# Mutating a minibinder against sulfate adenylyltransferase

The target is the tr-type G domain of sulfate adenylyltransferase subunit 1 from Erwinia tasmaniensis.

Target sequence: KSLLRFLTCGSVDDGKSTLIGRLLHDTRQIYEDQLSSLHNDSKRHGTQGEKLDLALLVDGLQAEREQGITIDVAYRYFSTEKRKFIIADTPGHEQYTRNMATGASTCDLAILLIDARKGVLDQTRRHSFISTLLGIKHLVVAINKMDLVDYSQATFEQIKQDYLDFATQLPGNLDIRFVPLSALEGENVAAPSGHMGWYSGPTLLDVLETVEVQRVV

Starting binder: GDDDDDDDEETRRRKARLRRRIRRLARRYLARKAANGDDDYDEEGDEILDAILDLLYDLFRNADEAKRYLEKVLEEAR

In silico complex, binder last:
């Protein structure tokens, strides 16, 4: 299996932890007893007793739950039949520091998370610029919380256009892809959406599994 | 280019201020790295790095130019 190292740029308010939790849940890397444990914890600690608390999943999963799967909070790992993944965390700047010292990126792809209600923010532009400055060639603009804008195609297309207008400041050889999704509802993360028929592109997981990256030796 | 004859004096002064700030921060950043070592967590060093990256975002319209400039500034500051 090939390996993809990716980072996710965005805040908790943009759904970063929920997206990571959805990916881990929907890729079937969670054993049945772990799901049962998280369901019971949601009844005690969470406010979503009927839905799996995906943010709690990310916080609660440790290496100690792995038989054949290792999930490390600092260096999140998961795999599918097609690919292995390492999820890098951008807080703490250790990744930037090593890249600055060596001039080489350690990540292949950046997921740039946008809340569909807010659109392209200056923080979005800053993270995009910095990621490309560090050598990342593949960007996925994940337009999240589409459920909160009634899965509007017009909202998606406006945000896409706003980002493309900004992207003229980025290198011209970038691979930029746009995925409208709902991490909370699981739309276009691992499975195609039933609510966004106007979108004919891949799910987020499809992109992650199929993107061709060149490794820097 | 974007800093040629078409730039007015205020724009040229702003860009010069930004370049001076980046150079000063780069020297501070490298001084901290020399004192603390590469392996140590350094919150103040990370804040200096963030400030440099934000100023590069403000100064350059092109990420490739920003990268070349940063490499030059870090080399000069060594």
């Amino acid at each position: 299996k090939s390996l993809l190292r990716f980072l996710t740029c965005g805040s908790v308010d943009d759904g970063k932890s929920t997206l990571i939790g959805r990916l881990l849940h929907d890729t079937r890397q969670i054993y049945e007893d772990q799901l049962s444990s998280l369901h019971n914890d949601s009844k005690r600690h969470g406010t979503q007793g009927e839905k799996l608390d995906l943010a709690l999943l990310v916080d609660g999963l440790q290496a100690e739950r792995e038989q054949g799967i290792t999930i490390d909070v600092a260096y999140r790992y998961f795999s599918t039949e097609k690919r292995k993944f390492i999820i890098a965390d951008t807080p703490g700047h250790e990744q930037y520091t090593r890249n600055m010292a060596t001039g080489a990126s350690t990540c292949d792809l950046a997921i740039l998370l946008i809340d569909a209600r807010k659109g392209v923010l200056d923080q979005t532009r800053r993270h995009s610029f910095i990621s490309t400055l560090l050598g990342i060639k593949h960007l996925v603009v994940a337009i999240n919380k589409m459920d909160l804008v009634d899965y509007s195609q017009a909202t998606f297309e406006q945000i896409k256009q706003d980002y493309l207008d900004f992207a003229t400041q980025l290198p011209g050889n970038l691979d930029i892809r746009f995925v409208p999704l709902s991490a909370l509802e699981g739309e276009n993360v691992a499975a195609p959406s039933g609510h966004m028929g106007w979108y004919s592109g891949p799910t987020l997981l499809d992109v992650l599994e199929t993107v061709e990256v060149q490794r820097v030796v | 280019g974007d800093d040629d004859d078409d730039d007015d004096e205020e724009t040229r002064r702003r860009k010069a201020r930004l370049r001076r700030r980046i150079r000063r921060l780069a020297r501070r950043y490298l001084a901290r790295k020399a004192a603390n070592g590469d392996d140590d967590y350094d919150e103040e060093g990370d804040e200096i790095l963030d400030a440099i990256l934000d100023l590069l975002y403000d100064l350059f319209r092109n990420a490739d130019e920003a990268k070349r400039y940063l490499e030059k500034v870090l080399e000069e500051a060594r």

Every structure and outcome here is a model's prediction, and none has been measured in an experiment.

## 1. p.Ala66Asp

For predicted binding, is p.Ala66Asp an upgrade or a downgrade?

Neither; it is a sideways move. A methyl group in the binder's third helix becomes an acidic side chain, but neither version docks reliably, so there are no contacts to compare. The starting design remains the parent, the best design so far.

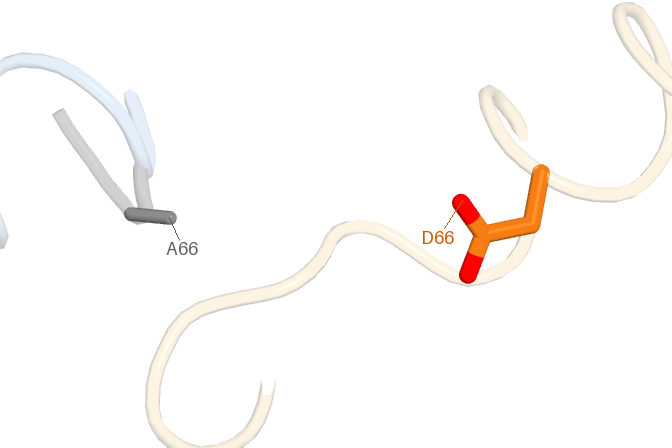
The p.Ala66Asp site, with the old side chain in gray overlaid on the new in orange, and no target residue (otherwise blue) near enough to draw. In every panel, a dashed line is a polar contact in that particular model; the discussion ignores those that don't recur across predictions.

## 2. p.Leu53Phe/p.Leu56Met/p.Leu70Phe

Is p.Leu53Phe/p.Leu56Met/p.Leu70Phe bad news for predicted binding?

Yes, it is, and the parent stays. The binder's leucines in helices 2 and 3 give way to two aromatic rings and a flexible methionine. All are hydrophobic, so shape may matter, but without a dependable pose for either design that is a guess.

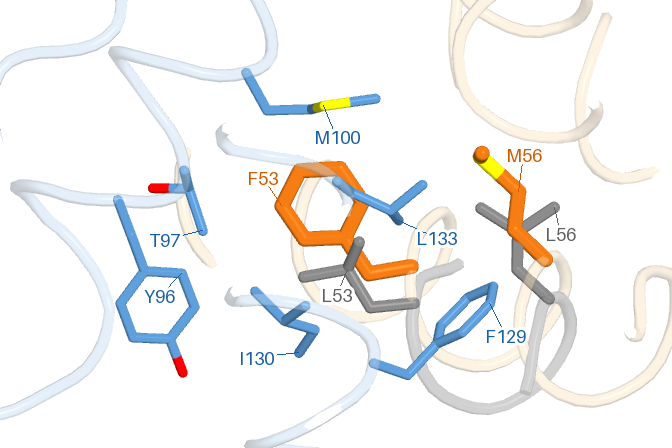
p.Leu53Phe/p.Leu56Met near target Tyr96, Thr97, Met100, Phe129, Ile130 and Leu133.

## 3. p.Leu56Met/p.Tyr57Gln/p.Arg61Leu

Which word fits the predicted binding of p.Leu56Met/p.Tyr57Gln/p.Arg61Leu: better, worse or tie?

Worse, so the mutant is dropped. The binder loses an aromatic ring from helix 2 and a positive charge from the following loop. Neither design settles on the target, so contacts cannot explain the decline.

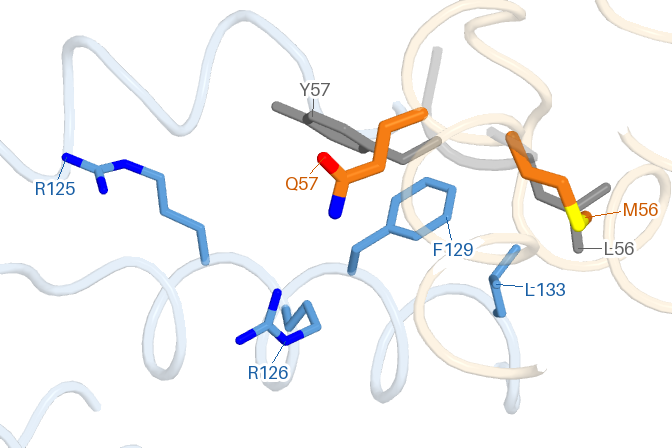
Overlay of p.Leu56Met/p.Tyr57Gln near target Arg125, Arg126, Phe129 and Leu133.

## 4. p.Glu9Pro/p.Asp46Gln/p.Arg61Thr

Does p.Glu9Pro/p.Asp46Gln/p.Arg61Thr make the binder less effective in the model?

No, more effective, and this mutant becomes the parent. A credible pose appears. The binder's Gln46, in helix 2, rests against target His93, while its loop residue Thr61 grazes target Phe129 and Gln169. Its Pro9, in helix 1, makes no lasting contact. A longer, neutral amide may lie against histidine more comfortably than aspartate does, but no single mutation can take the credit.

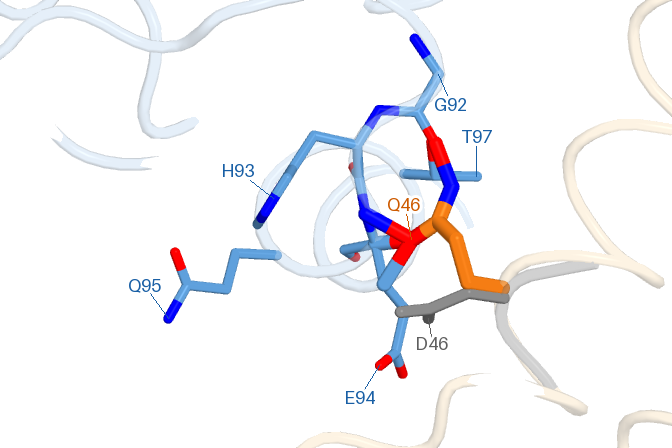
Overlay of p.Asp46Gln near target Gly92, His93, Glu94, Gln95 and Thr97.

## 5. p.Asp38Gly/p.Ala51Glu/p.Tyr57Phe

Is the binder predicted to bind better with p.Asp38Gly/p.Ala51Glu/p.Tyr57Phe?

No, far worse, and the pose becomes unreliable. The parent's Tyr57 hydrogen-bonds to target Asp122 and nestles against that residue, Arg125, Arg126 and Phe129. Phenylalanine keeps the ring but lacks the hydroxyl. Since binder positions 38 and 51 have no regular partners, the lost hydrogen bond is the likeliest cause, though it is not tested alone.

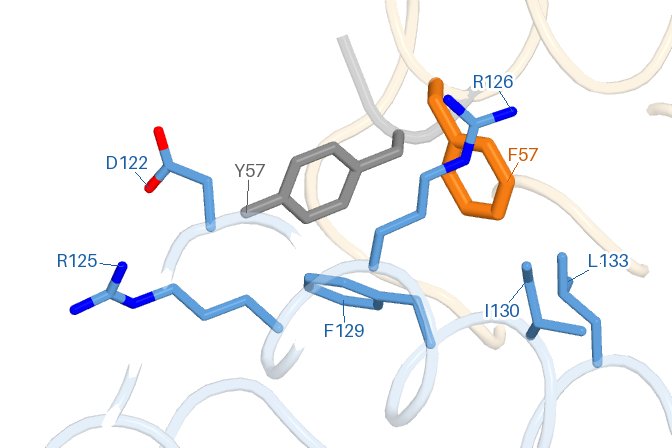
p.Tyr57Phe among target Asp122, Arg125, Arg126 and Phe129.

## 6. p.Leu53Phe/p.Asp54Phe/p.Tyr57Ile

Would p.Leu53Phe/p.Asp54Phe/p.Tyr57Ile tighten or loosen the modelled grip?

Loosen it greatly, leaving no trustworthy pose. In the parent's helix 2, Leu53 lies against target Thr97 and Ile130, Asp54 forms a salt bridge with target Arg126, and Tyr57 bonds to target Asp122. The mutant enlarges the first side chain and strips the polar groups from the others; any of these changes could be responsible.

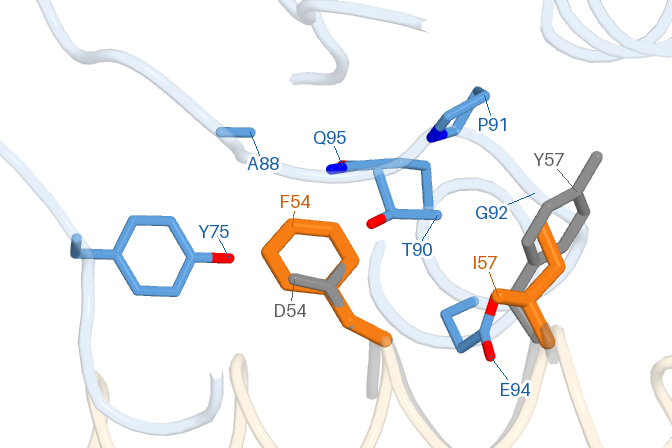
Overlay of p.Asp54Phe/p.Tyr57Ile near target Tyr75, Ala88, Thr90, Pro91 and Glu94.

## 7. p.Lys33Gln/p.Tyr57Gln/p.Asp58Glu

Is p.Lys33Gln/p.Tyr57Gln/p.Asp58Glu an upgrade or a downgrade for computed binding?

A large downgrade, with docking again uncertain. The parent's Lys33 has no stable target partner, and its Asp58 pairs with target Arg126 through a charge that glutamate retains. Suspicion therefore falls on binder position 57, where glutamine can hydrogen-bond but cannot supply a broad aromatic face.

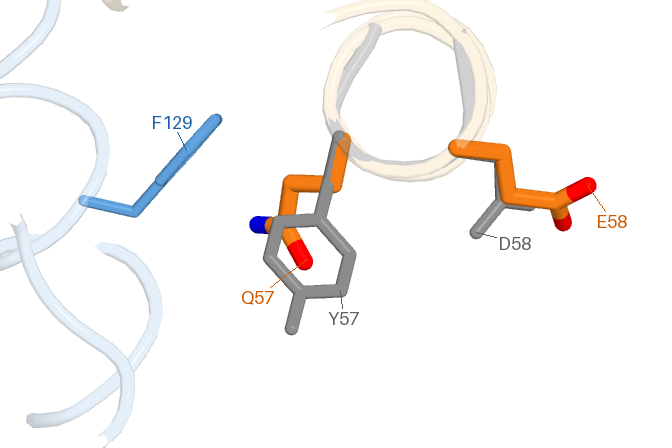
Overlay of p.Tyr57Gln/p.Asp58Glu near target Phe129.

## 8. p.Ala63Val/p.Lys67Arg/p.Lys72Arg

Is p.Ala63Val/p.Lys67Arg/p.Lys72Arg bad news for modelled binding?

No, it is very good news, and all three helix 3 mutations pass into the new parent. Binder Ala63 contacts only target Phe129. Valine also reaches target Thr132, Leu133, Leu170 and Pro171, and its backbone hydrogen-bonds to that of target Gln169. Binder Leu53 additionally meets target Leu134.

The binder's Arg67 leans on target Leu133 as the lysine does, and its position 72 stays out of steady contact. Valine filling a largely hydrophobic patch is thus the most plausible explanation, although it is not isolated.

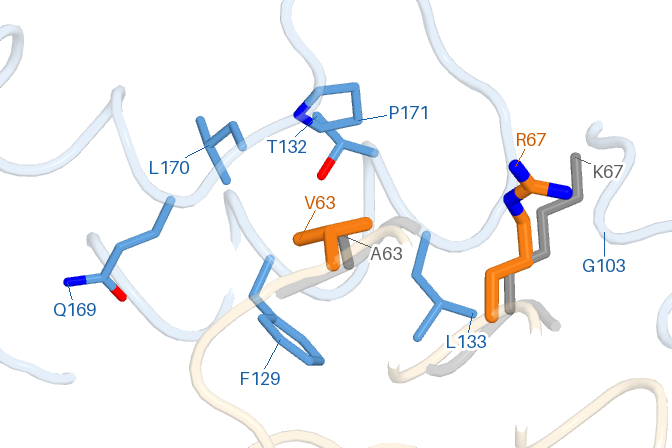
p.Ala63Val/p.Lys67Arg with target Phe129, Thr132, Leu133, Gln169, Leu170 and Pro171.

## 9. p.Asp54Asn

In predicted binding, is p.Asp54Asn better, worse or a tie?

Better, and it is carried forward. The salt bridge from binder position 54 to target Arg126 becomes a hydrogen bond, while binder Val63 loses touch with target Thr132. Binder Asp58 already pairs with that arginine, so a neutral amide may keep a useful bond while sparing the helix two neighbouring negative charges.

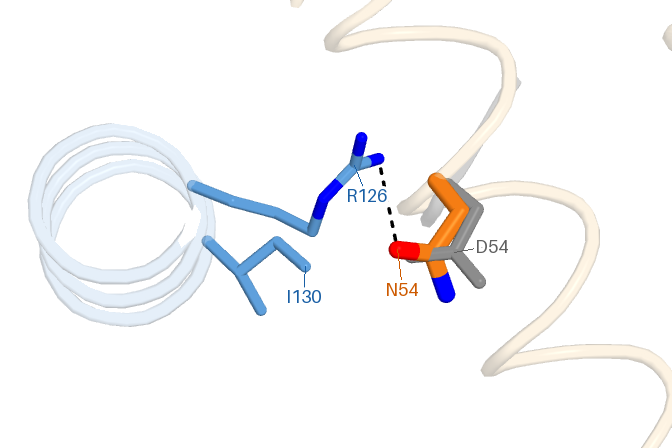
p.Asp54Asn beside target Arg126 and Ile130.

## 10. p.Asn62Ser

Is p.Asn62Ser expected to make the binder less effective?

No, about equally effective, and the parent stays. Either small polar residue in this binder loop only brushes target Phe129 and Gln169. New contacts appear elsewhere with target Gly92 and Glu94, but binder Asp42 also approaches the like charge of that glutamate.

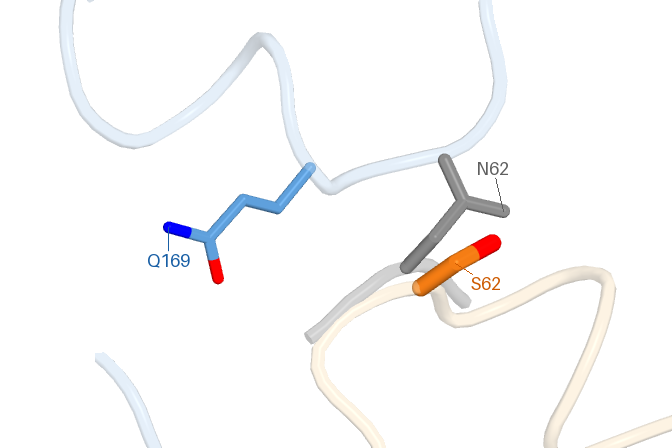
p.Asn62Ser beside target Gln169.

## 11. p.Gly45Ala/p.Asp50Asn/p.Asn62Ser

Does modelled binding improve with p.Gly45Ala/p.Asp50Asn/p.Asn62Ser?

No, it is about the same. In binder helix 2, Ala45 just reaches target Glu94, while Asn50 touches target Gly92 more lightly than the aspartate does. Binder Ser62 remains marginal. Even new hydrogen bonds from binder Arg67 to the backbone of target Ala101 and Thr102 bring no net gain.

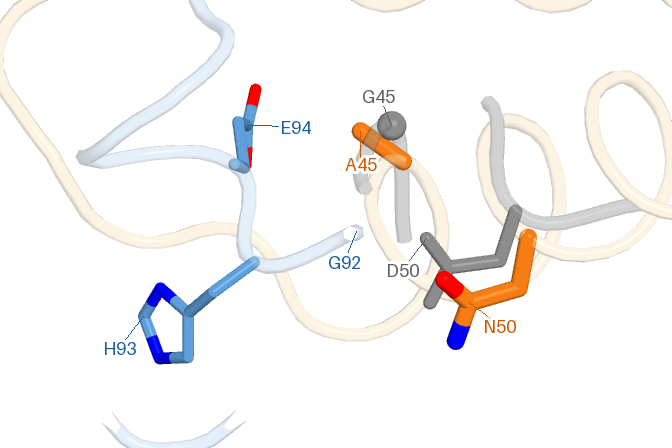
p.Gly45Ala/p.Asp50Asn near target Gly92, His93 and Glu94.

## 12. p.Gly45Ala

Would p.Gly45Ala alone tighten or loosen the predicted grip?

Neither, most likely. Alanine generally suits a helix better than glycine, but neither holds a target contact here. Binder Asp38 meets target Ala101, and binder Gln46 engages target His93 and Tyr96, without evident benefit.

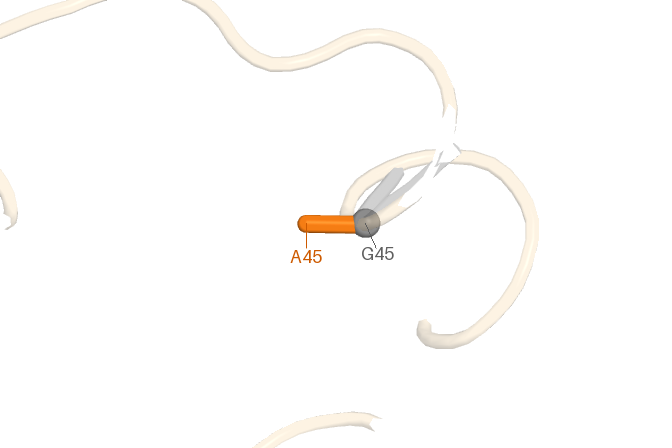
p.Gly45Ala, with no target residue near enough to draw.

## 13. p.Tyr57Ala/p.Ala66Glu/p.Arg67Ile

For expected binding, is p.Tyr57Ala/p.Ala66Glu/p.Arg67Ile an upgrade or a downgrade?

A severe downgrade, without a reliable pose. Binder position 57 loses both its ring and its bond to target Asp122. Binder Ala66, which sits against target Phe129, becomes larger and charged. Either could be costly, whereas the parent's Arg67 has only glancing contacts with target Thr132 and Leu133 to lose.

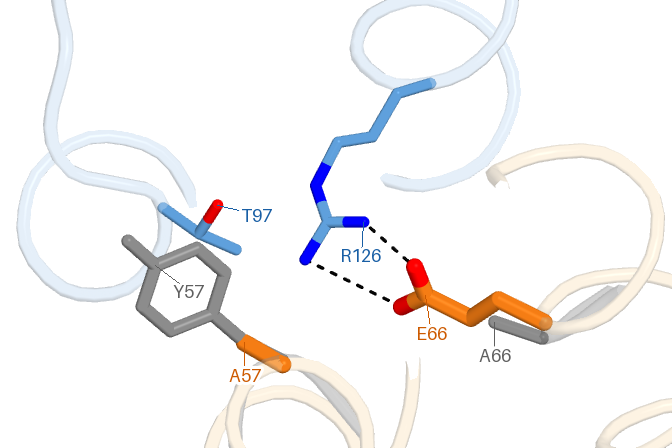
Overlay of p.Tyr57Ala/p.Ala66Glu near target Thr97 and Arg126.

## 14. p.Leu55Asp/p.Thr61Lys/p.Asn62Ser

Does p.Leu55Asp/p.Thr61Lys/p.Asn62Ser spell bad news for computed binding?

No, neither good nor bad. Binder position 55 has no lasting target contact either way. In the binder loop, threonine's packing against target Gln169 gives way to lysine's light touch on target Phe129 and Gln169, which Ser62 also skims. Gains elsewhere, including a hydrogen bond from binder Gln46 to target Thr97, may compensate.

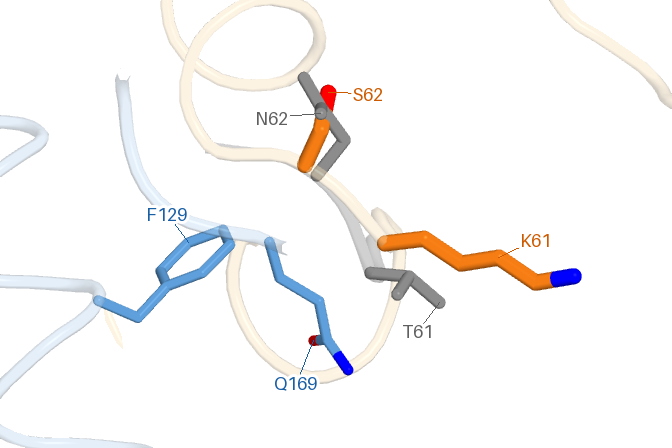
p.Thr61Lys/p.Asn62Ser beside target Phe129 and Gln169.

## 15. p.Asp58Glu/p.Thr61Arg/p.Glu65Asp

Is the prediction for p.Asp58Glu/p.Thr61Arg/p.Glu65Asp better, worse or a tie?

A tie. Binder Glu58 preserves the salt bridge to target Arg126, binder Arg61 lies against target Gln169 as threonine does, and binder position 65 remains unengaged. The flexible target arginine apparently accommodates either length of acid.

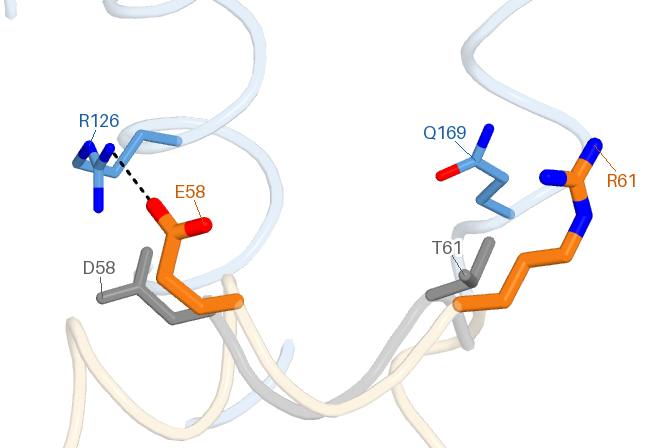
p.Asp58Glu/p.Thr61Arg with target Arg126 and Gln169.

## 16. p.Leu74Trp

Does p.Leu74Trp render the binder less effective in the prediction?

No, about equally effective. Unlike leucine, the large ring in binder helix 3 reaches target Met100, and binder Tyr29 and Tyr41 gain hydrogen bonds to the target backbone. The contacts do not explain why these additions earn nothing.

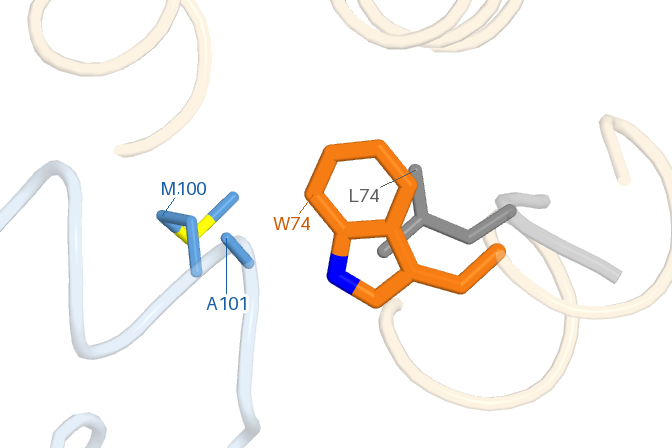
p.Leu74Trp beside target Met100 and Ala101.

## 17. p.Asp38Gly/p.Leu55Asp/p.Asp58Glu

Is the binder expected to bind better with p.Asp38Gly/p.Leu55Asp/p.Asp58Glu?

No, about the same. Binder positions 38 and 55 stay unengaged, and binder Glu58 again pairs with target Arg126. Tolerance of p.Asp38Gly and p.Asp58Glu here strengthens the inference that mutants 5 and 7 suffer from losing binder Tyr57.

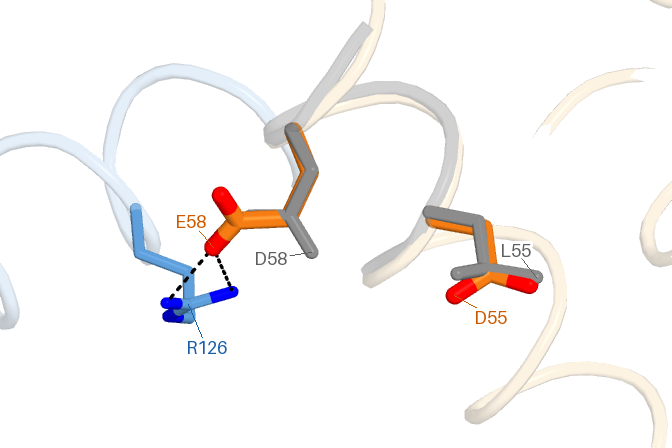
p.Leu55Asp/p.Asp58Glu with target Arg126.

## 18. p.Asp38Gly/p.Asn62Ser/p.Leu70Arg

Would p.Asp38Gly/p.Asn62Ser/p.Leu70Arg tighten or loosen the computed grip?

Probably neither, although the pose moves. Binder Leu70 rests on target Met100, whereas arginine only skims target Thr102, Gly103, Leu133 and Leu134. Binder Tyr29 and Gln46 now engage target Met100, perhaps offsetting the loss. The two loop mutations leave their own contacts unchanged.

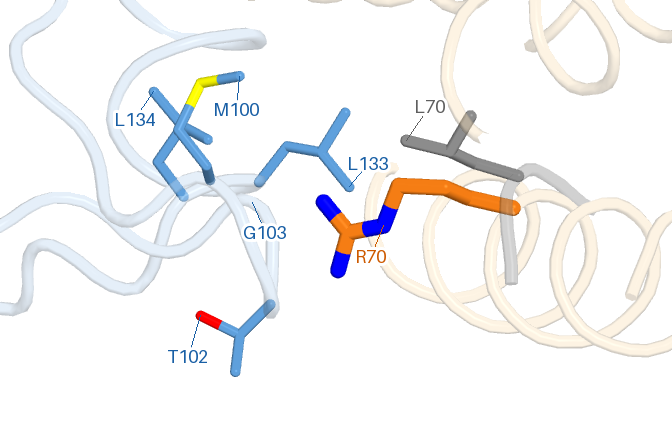
p.Leu70Arg near target Met100, Thr102, Gly103, Leu133 and Leu134.

## 19. p.Gln46Asn/p.Leu53Val/p.Ala66Met

Is p.Gln46Asn/p.Leu53Val/p.Ala66Met an upgrade or a downgrade for predicted binding?

A steep downgrade, and no dependable pose remains. The parent's Gln46 grazes target Gly92, His93 and Thr97, its Leu53 fits against target Ile130 and Leu134, and its Ala66 sits on target Phe129. Valine may fall short of its partners, or methionine may crowd the ring, but the three effects cannot be separated.

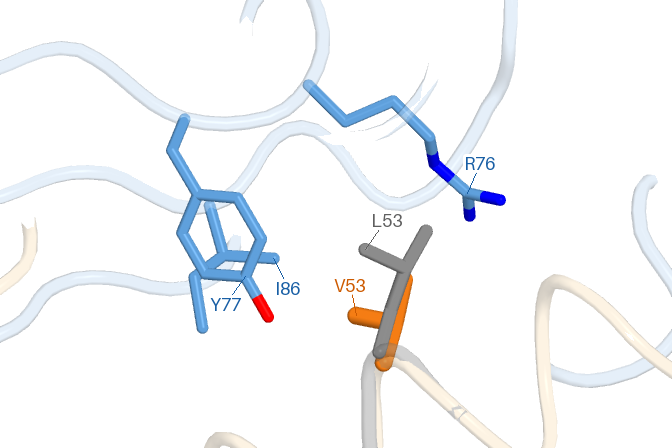
Overlay of p.Leu53Val near target Arg76, Tyr77 and Ile86.

## What the target wants

The best design is mutant 9, predicted to bind far better than the start and with a confidently modelled interface. It carries p.Glu9Pro/p.Asp46Gln/p.Asp54Asn/p.Arg61Thr/p.Ala63Val/p.Lys67Arg/p.Lys72Arg.

Final binder: GDDDDDDDPETRRRKARLRRRIRRLARRYLARKAANGDDDYDEEGQEILDAILNLLYDLFTNVDEARRYLERVLEEAR

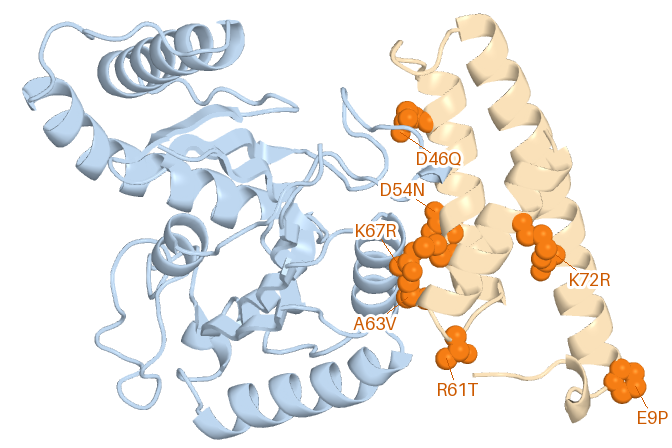
The final complex, with the target pale blue, the binder pale orange and side chains that differ from the start as orange spheres.

The predictions favor laying binder helices 2 and 3 against the target helix spanning Asp122 to Leu134. On helix 2, they favor tyrosine at 57 to bond with target Asp122 and cover target Arg125, Arg126 and Phe129. Target Arg126 is best served by asparagine at binder position 54 alongside either acid at 58.

The favored hydrophobic surface has binder Leu53 on target Ile130 and Leu134, and binder Phe60, Val63 and Ala66 around target Phe129, with the valine extending to target Leu133, Leu170 and Pro171. Binder Asp50, Thr61 and Leu70 also make contact but tolerate the replacements tried in this pose.

Above all, the predictions argue against replacing binder Tyr57. They also discourage resizing binder Leu53 or putting a long side chain at binder position 66, though all three warnings rest on combined mutations. Extra contacts around the rim bring no predicted gain.